The starting design was a 65-residue minibinder set against a tick transposon protein from Haemaphysalis longicornis.

Target sequence: MRRASLPRADSPQAEFPVPVMPTYSEILSYYKATRIKFPHPHPKLQRQDQTALRSIQTNTFPHLSRLHKLYPTQYPKLCPKCNQVATLYHTAAGCHKIHKHPLTEEQWSEALCSADYDEQCRTIARAATGALETGALD

Starting binder sequence: SVFDYFESEDEAADFFDMVLHIYAAAHGKSPGLSKEESIAFFKNIFGMSQEEAEKMYELVKKVEQ

Computed backbone of the complex, before any changes:
Amino acid sequence: MRRASLPRADSPQAEFPVPVMPTYSEILSYYKATRIKFPHPHPKLQRQDQTALRSIQTNTFPHLSRLHKLYPTQYPKLCPKCNQVATLYHTAAGCHKIHKHPLTEEQWSEALCSADYDEQCRTIARAATGALETGALD
Amino acid sequence: SVFDYFESEDEAADFFDMVLHIYAAAHGKSPGLSKEESIAFFKNIFGMSQEEAEKMYELVKKVEQ
């Protein structure tokens, strides 16, 4: 039994639920620990793109397997295009149903480590396409 | 302090703006959370003090796209 006391009719907990989200703490800690491993976003990127690139580098950019862990009733875990687990790699680079020229994991890792402006732009565009195609973003 | 996870206040604001939008979408709160809901989210999920949550809200509001 979750608690011993009876619920009260004057307790409107359902209107704004506060979920237990231990993965947000993990996401934030992982973000801090990992961003130093990757090149800084190129200064020519617009601010929104610099933030997107950092989230991609730290595996915090929206993707279904992560969103499912946070909100299991709102997001599926599997890619709607091919039914594989929708990791960030899968949705941003690896899915043959999303990307005309999918990247291998090694090619994706190399793209994440690039300080080149054009490569960073391509990485951001691939991730945005994947998120839109899978419904991780609208 | 939550700001210690980031290299700047702008980086932190961009991160939490993204997190708020995802939380709002997951809970059917489009176009977004109220000020009070956002502050409660920062306090309850991330353990920010009232002062930190209010500062973060103002920074996130400035990110407005």

All structures here were computed, and every effect on binding is a prediction drawn from them, not a measurement.

The binder's opening loop laid Y5 and F6 against a target helix around L28, while its E7 formed a salt bridge with target R54. Helix 1 supplied most of the interface. At its acidic beginning, D10 and D14 paired with target R47, and E11 hydrogen-bonded to target Y31. Farther along, binder F15 rested on target L28 and Y31, M18 and I22 on target P62, and Y23, A26 and H27 on target Y71. Binder V19 joined F41, I45 and F46 of helix 2 around target Y24.

Each trial made replacements in the binder and was compared with the working design, meaning the best sequence up to that point.

## Trial 1: A26V

The A26V variant, modelled in complex with the target, seemed no different as a binder. Alanine had touched target Y71 and Q74, hydrogen-bonding to Q74 through its backbone. With valine the pose shifted and position 26 had no steady partner, while binder H27 left target Y71 and binder F46 left target L28. These losses did not explain the even result. The starting design was retained.

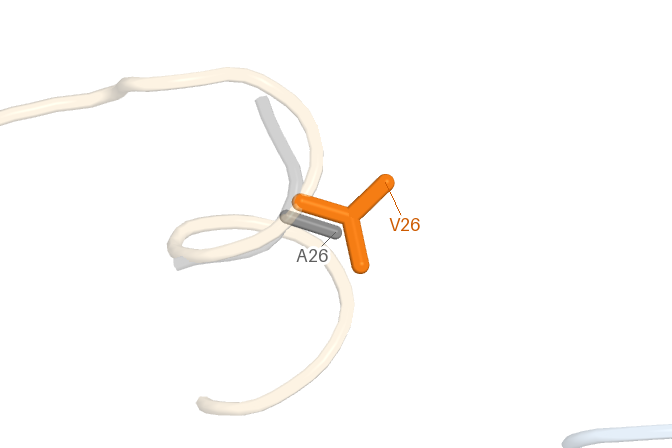
A26V, with the old binder laid onto the new pose, the old side chain gray and the new one orange; target residues, blue in close-ups, are too distant to be drawn here. The close-ups each come from a single predicted structure, whose polar contacts are dashed; some don't hold up in repeat predictions, and the text doesn't count them.

## Trial 2: A25R

With the working design as the baseline, A25R raised predicted affinity. Alanine had only grazed target Y75. Arginine reached farther, forming a salt bridge with target D138 and a hydrogen bond to the backbone of target G135, and binder H21 gained a hydrogen bond to D138 as well. A long, positive side chain apparently suited the target's acidic tail. A25R was carried forward.

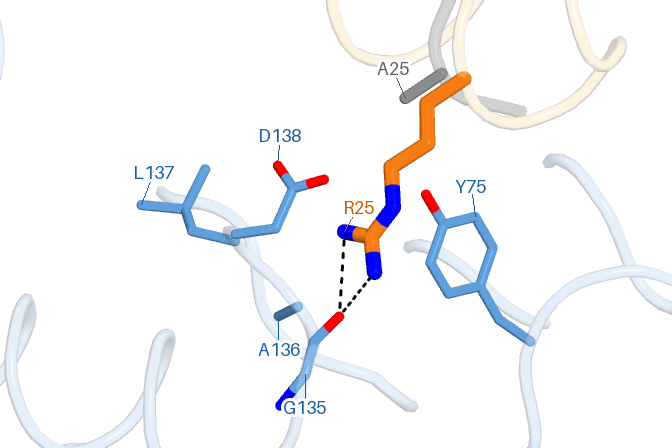
A25R beside target Y75, G135 and D138.

## Trial 3: I45R

According to the structural model, I45R sharply decreased binding. Isoleucine had lain against target M21 and Y24, whereas the arginine variant could not be placed reliably on the target. A long, charged side chain may have been hard to accommodate beside these largely nonpolar residues. I45 stayed.

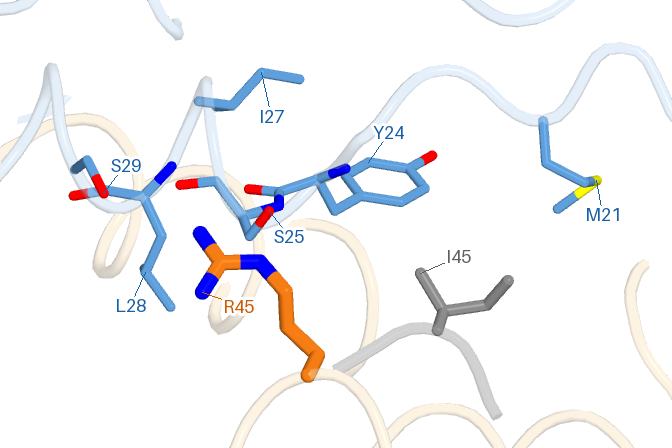
I45R laid onto the earlier pose, near target M21, Y24 and L28.

## Trial 4: I22F and F41L

As for I22F with F41L, the binder was predicted to bind about as well as before. F22 kept isoleucine's contacts with target P62 and L67 and extended to target A136 and L137, but L41 lost hold of target Y24. Binder H21 also lost its bond to target D138, and packing loosened between binder R25 and that aspartate, and between binder D14 and target R47. Gains and losses may have cancelled. Neither replacement was kept.

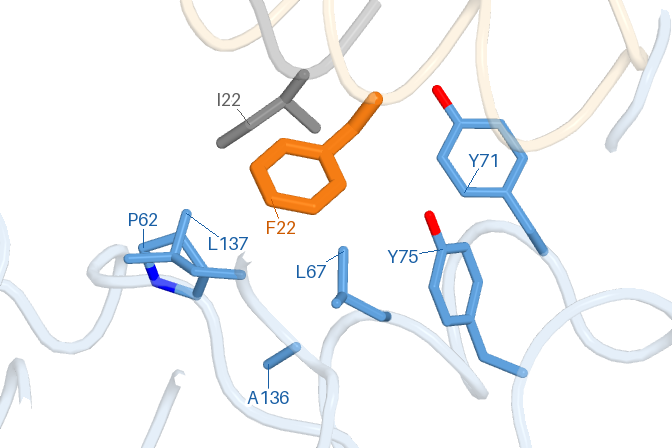
I22F among target P62, L67, A136 and L137.

## Trial 5: E11V

The E11V variant was dropped, with far worse predicted binding. Glutamate had leaned on target Y31 and hydrogen-bonded to it, and with valine no dependable bound arrangement emerged. Valine is short and branched and its side chain cannot accept a hydrogen bond, which plausibly made it a poor partner for the tyrosine hydroxyl.

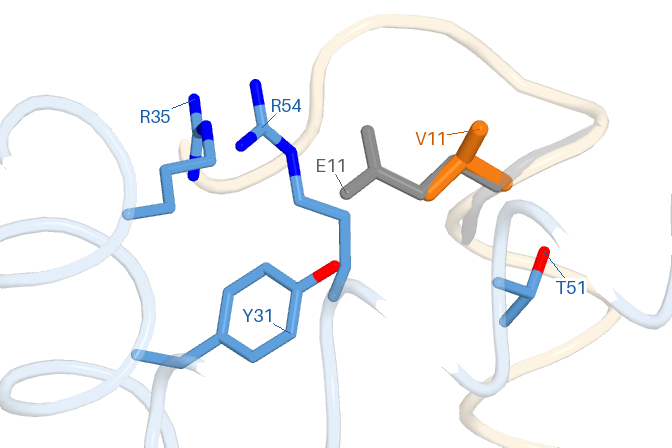
E11V laid onto the earlier pose, with target Y31, R35, T51 and R54.

## Trial 6: R25K

R25K gave a binder predicted to be on par with the working design. Lysine reproduced arginine's salt bridge to target D138 and its hydrogen bond to the target G135 backbone, although binder H21 no longer bonded to D138. Either long, positive side chain therefore seemed adequate. With no gain from the exchange, R25 remained.

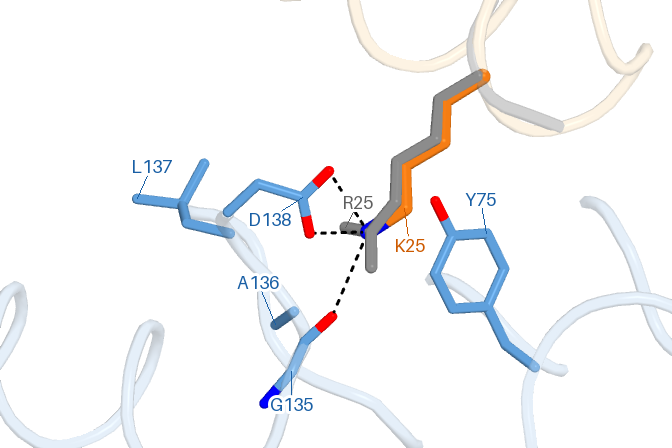
R25K beside target G135, A136 and D138.

## Trial 7: A26Y

Modelled with the target, the A26Y variant appeared to be a much weaker binder. Alanine had fitted against target Y71 and Q74, close enough for a backbone hydrogen bond to the latter, but tyrosine left the binder's placement uncertain. There was probably too little room for an aromatic ring where the helix approached so closely. The replacement was rejected.

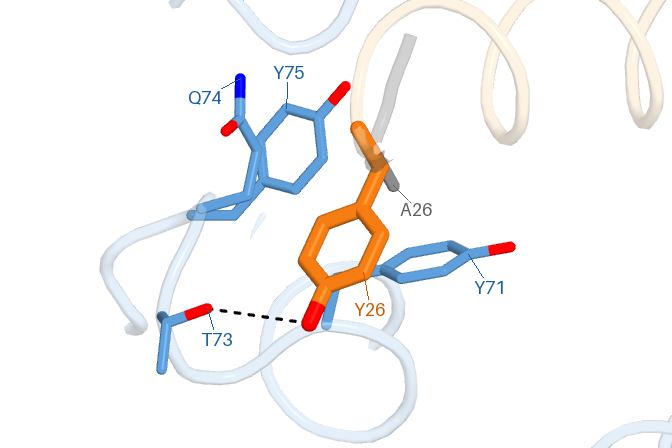
A26Y with target Y71, T73, Q74 and Y75.

## Trial 8: F6T

Relative to the working design, F6T greatly lowered computed affinity. Phenylalanine had reached from the binder's opening loop to cover target L28 and Y31, and the threonine variant yielded no convincing complex. A small, partly polar side chain presumably could not replace a broad ring on this hydrophobic surface. F6 was retained.

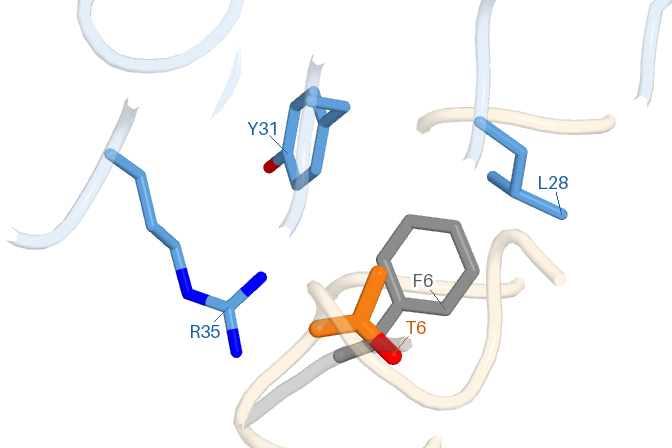
F6T laid onto the earlier pose, near target L28, Y31 and R35.

## Trial 9: A26Q

In the structural model, A26Q decreased binding severely. Alanine's fit against target Y71 and Q74 gave way to a complex that could not be modelled with confidence. Glutamine is flexible and polar, yet it fared like tyrosine, while compact valine had been tolerated. That pattern suggested a size limit at position 26. The working design was unchanged.

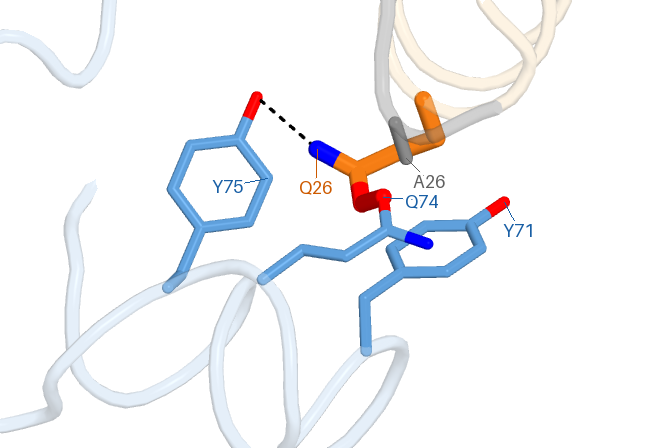
A26Q beside target Y71, Q74 and Y75.

## Trial 10: A26V and I45N

With A26V and I45N together, the binder ended up with better predicted binding. V26 lacked alanine's backbone hydrogen bond but nestled against target Y75 as well as Y71 and Q74. N45 only brushed target Y24, where isoleucine had covered target M21 and Y24, and binder H27 lost contact with target Y71.

This trial could not assign credit to either replacement, and valine alone had brought no gain in the starting design. Both were carried forward.

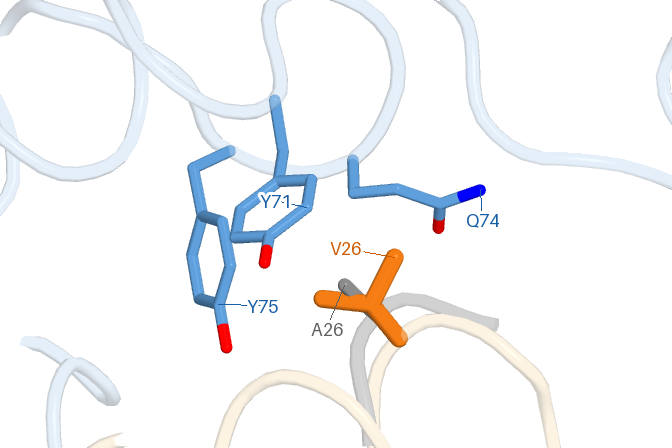
A26V with target Y71, Q74 and Y75.

## Trial 11: E11S

The E11S variant was discarded, as it was predicted to bind far worse. Glutamate had hydrogen-bonded to target Y31 and rested against it, while serine produced no trustworthy pose. Serine can form hydrogen bonds, so polarity alone seemed insufficient. Taken with E11V, the result pointed to a need for glutamate's reach, its charge, or both.

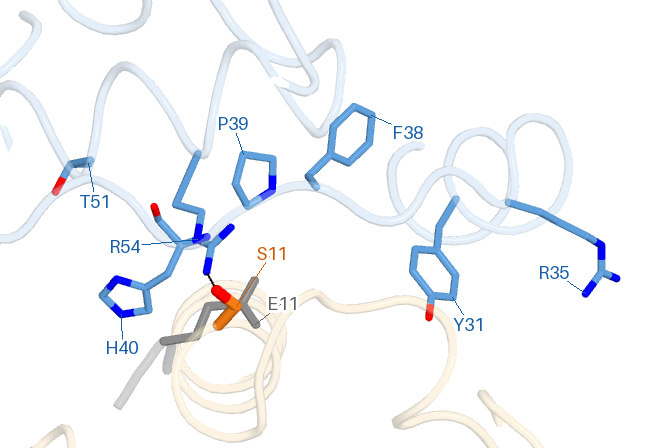
E11S near target Y31, R35, H40 and R54.

## Trial 12: V19E

V19E made what was likely, by the model, a better binder than the working design. Valine had touched target Y24, whereas glutamate formed a salt bridge with target R66. Binder E11 also gained a salt bridge to target R35 and binder F15 met target T60, though binder F41 drew away from target Y24.

A position that had made a hydrophobic contact thus lay within reach of a positive charge, and pairing with it probably outweighed the lost packing. V19E joined the working design.

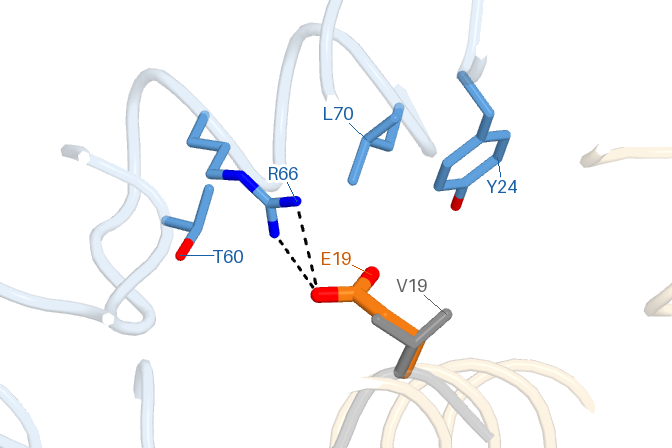
V19E among target Y24, T60, R66 and L70.

## Trial 13: D14E

Against the working design, D14E lowered predicted affinity. Glutamate preserved aspartate's salt bridge to target R47 and hydrogen bond to target T51, and binder E7 gained a hydrogen bond to target H40. However, binder D10 lost its salt bridge and backbone hydrogen bond to target R47, and binder E11 lost its pairing with target R35. One extra methylene group seemingly disturbed the surrounding charged network. D14 stayed.

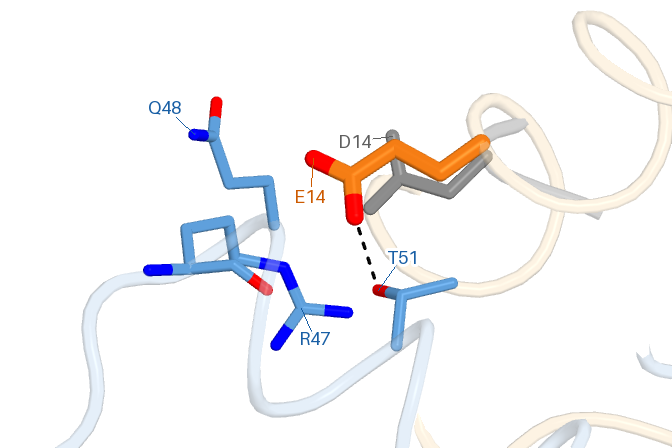
D14E beside target R47, Q48 and T51.

## Trial 14: E7D and R25M

According to the model, E7D with R25M greatly decreased binding. Binder E7 had paired with target R35 and R54, but the shorter aspartate held only R35. Methionine still touched target D138, yet lacked arginine's salt bridge to it and its hydrogen bond to the target backbone, by then at A136. Binder H21 lost its bond to D138 too. Each replacement removed a charge pairing, so either could have contributed. Neither was kept.

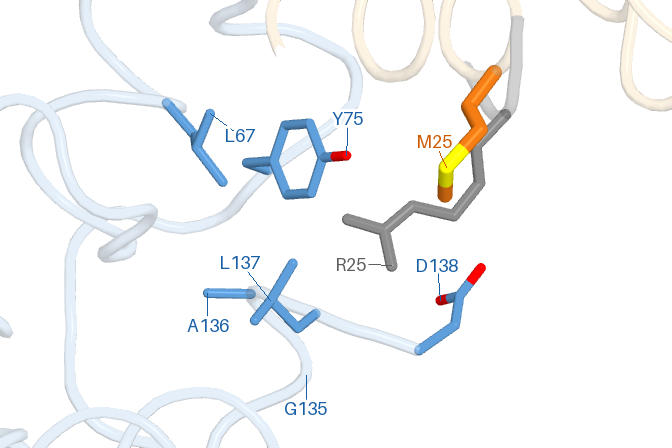
R25M with target Y75, A136, L137 and D138.

## Trial 15: V26A

As for V26A, the binder was expected to bind about as well as before. Alanine kept valine's contacts with target Y71 and Q74 and gave up target Y75, while binder H27 returned to Y71. Since valine was dispensable here, the gain in trial 10 may have owed more to I45N, although the contacts did not show why. V26 remained in the working design.

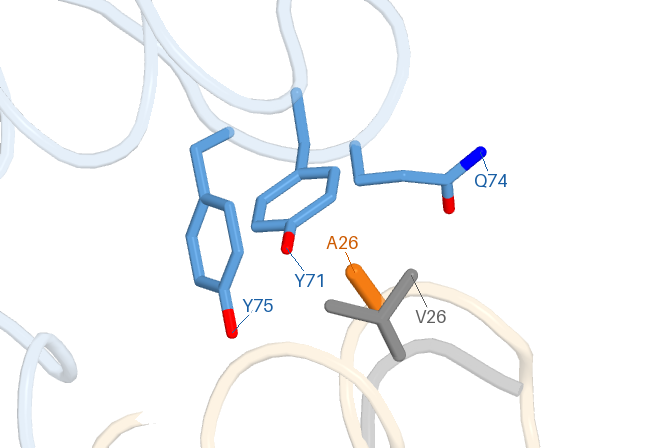
V26A beside target Y71, Q74 and Y75.

## Trial 16: D10L and F16P

The variant carrying D10L and F16P was set aside, its computed binding far worse. Binder D10 had held target R47 through a salt bridge and a backbone hydrogen bond, and binder F16 had rested on target L28. No reliable pose was found afterward. Leucine removed a complementary charge, and proline, lacking a backbone amide hydrogen, may have disrupted helix 1. Their effects could not be separated.

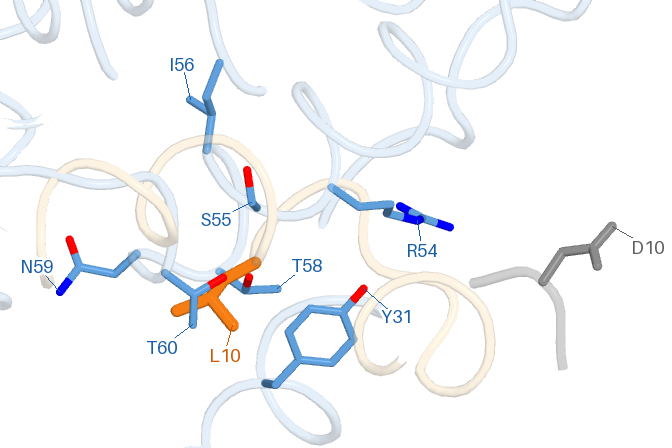
D10L laid onto the earlier pose, with target Y31, R54, S55 and T60.

## Trial 17: H21S

H21S left the binder likely level with the working design in predicted affinity. Histidine had hydrogen-bonded to target D138, while serine found no lasting partner, and binder F46 slipped off target L28. The histidine's bond seemed to add little, in keeping with its harmless loss in the R25K variant. H21 was retained.

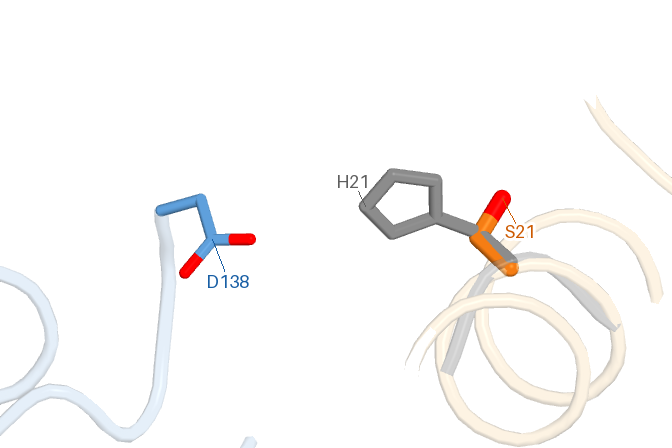
H21S near target D138.

## Trial 18: N45S

The N45S variant, modelled on the target, seemed neither stronger nor weaker as a binder. Asparagine lay against target Y24 in the working design, and serine only skimmed it. Close packing at position 45 therefore appeared unnecessary, and the earlier trouble with arginine more likely reflected its bulk or charge than the removal of isoleucine. N45 stayed.

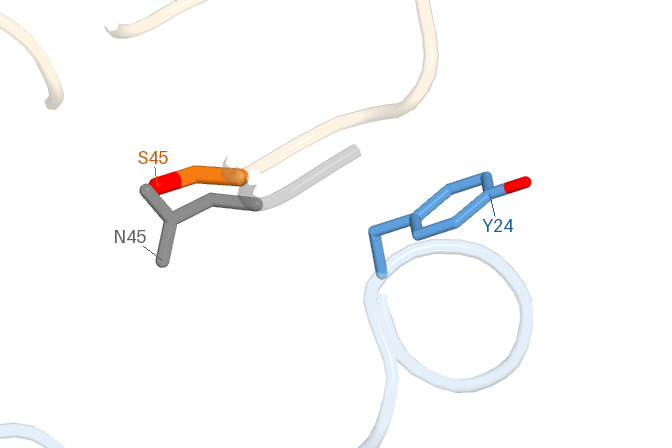
N45S beside target Y24.

## Trial 19: R25M and F41Y

Compared with the working design, R25M with F41Y lowered predicted affinity by a large margin. Arginine had engaged target D138 and the A136 backbone, but methionine instead met target R47, suggesting a rearranged complex. Binder F41 had lightly touched target Y24 and Y71, and tyrosine made no consistent contact. Binder F15 also left target T60, and binder Y23 left target Y71.

Both variants containing R25M fared very poorly, which cast suspicion on the lost charge, but that replacement was never tried alone. The pair was rejected.

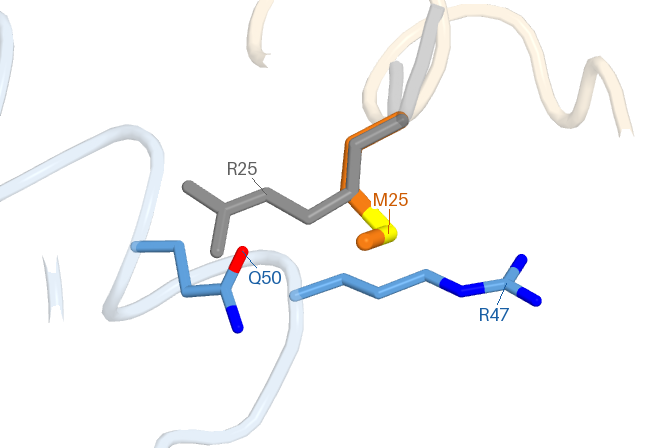
R25M, with the old binder laid onto the new pose, near target R47 and Q50.

## The resulting design and what the target favored

The best design overall came from trial 12 and carried V19E, A25R, A26V and I45N. It was predicted to bind far better than the start, and its interface was modelled with confidence.

Final binder sequence: SVFDYFESEDEAADFFDMELHIYARVHGKSPGLSKEESIAFFKNNFGMSQEEAEKMYELVKKVEQ

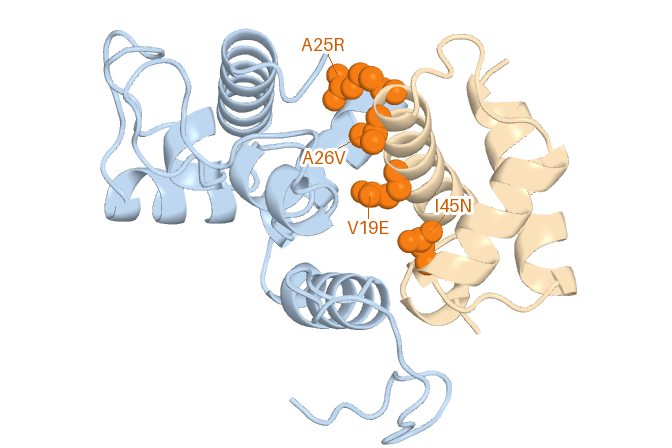
The whole final complex, with the target pale blue, the binder pale orange and the side chains that differ from the start as orange spheres.

The predictions favored matching the target's charges along the binder's opening loop and helix 1. Binder E7 faced target R35 and R54, D10 and D14 shared target R47, E11 engaged target Y31 and R35, and E19 reached target R66. Length appeared to matter alongside charge, with aspartate preferred to glutamate at 14. At the far end of the helix, position 25 was best served by arginine or lysine opposite target D138.

Hydrophobic contacts completed the modelled interface: binder Y5, F6, F15, F16 and F46 around target L28, and binder M18, I22 and Y23 across target P62, L67 and Y71. Of these, only F6 was replaced on its own, and its ring was strongly preferred to threonine. Position 26 suited compact alanine or valine, position 45 accepted small, polar asparagine or serine, and H21 appeared dispensable.

The predictions argued against tyrosine or glutamine at binder position 26, arginine at 45, and short, uncharged side chains at 11. Less certainly, because the evidence came from paired replacements, they also disfavored shortening E7, removing the charge at 10 or 25, and placing proline within helix 1.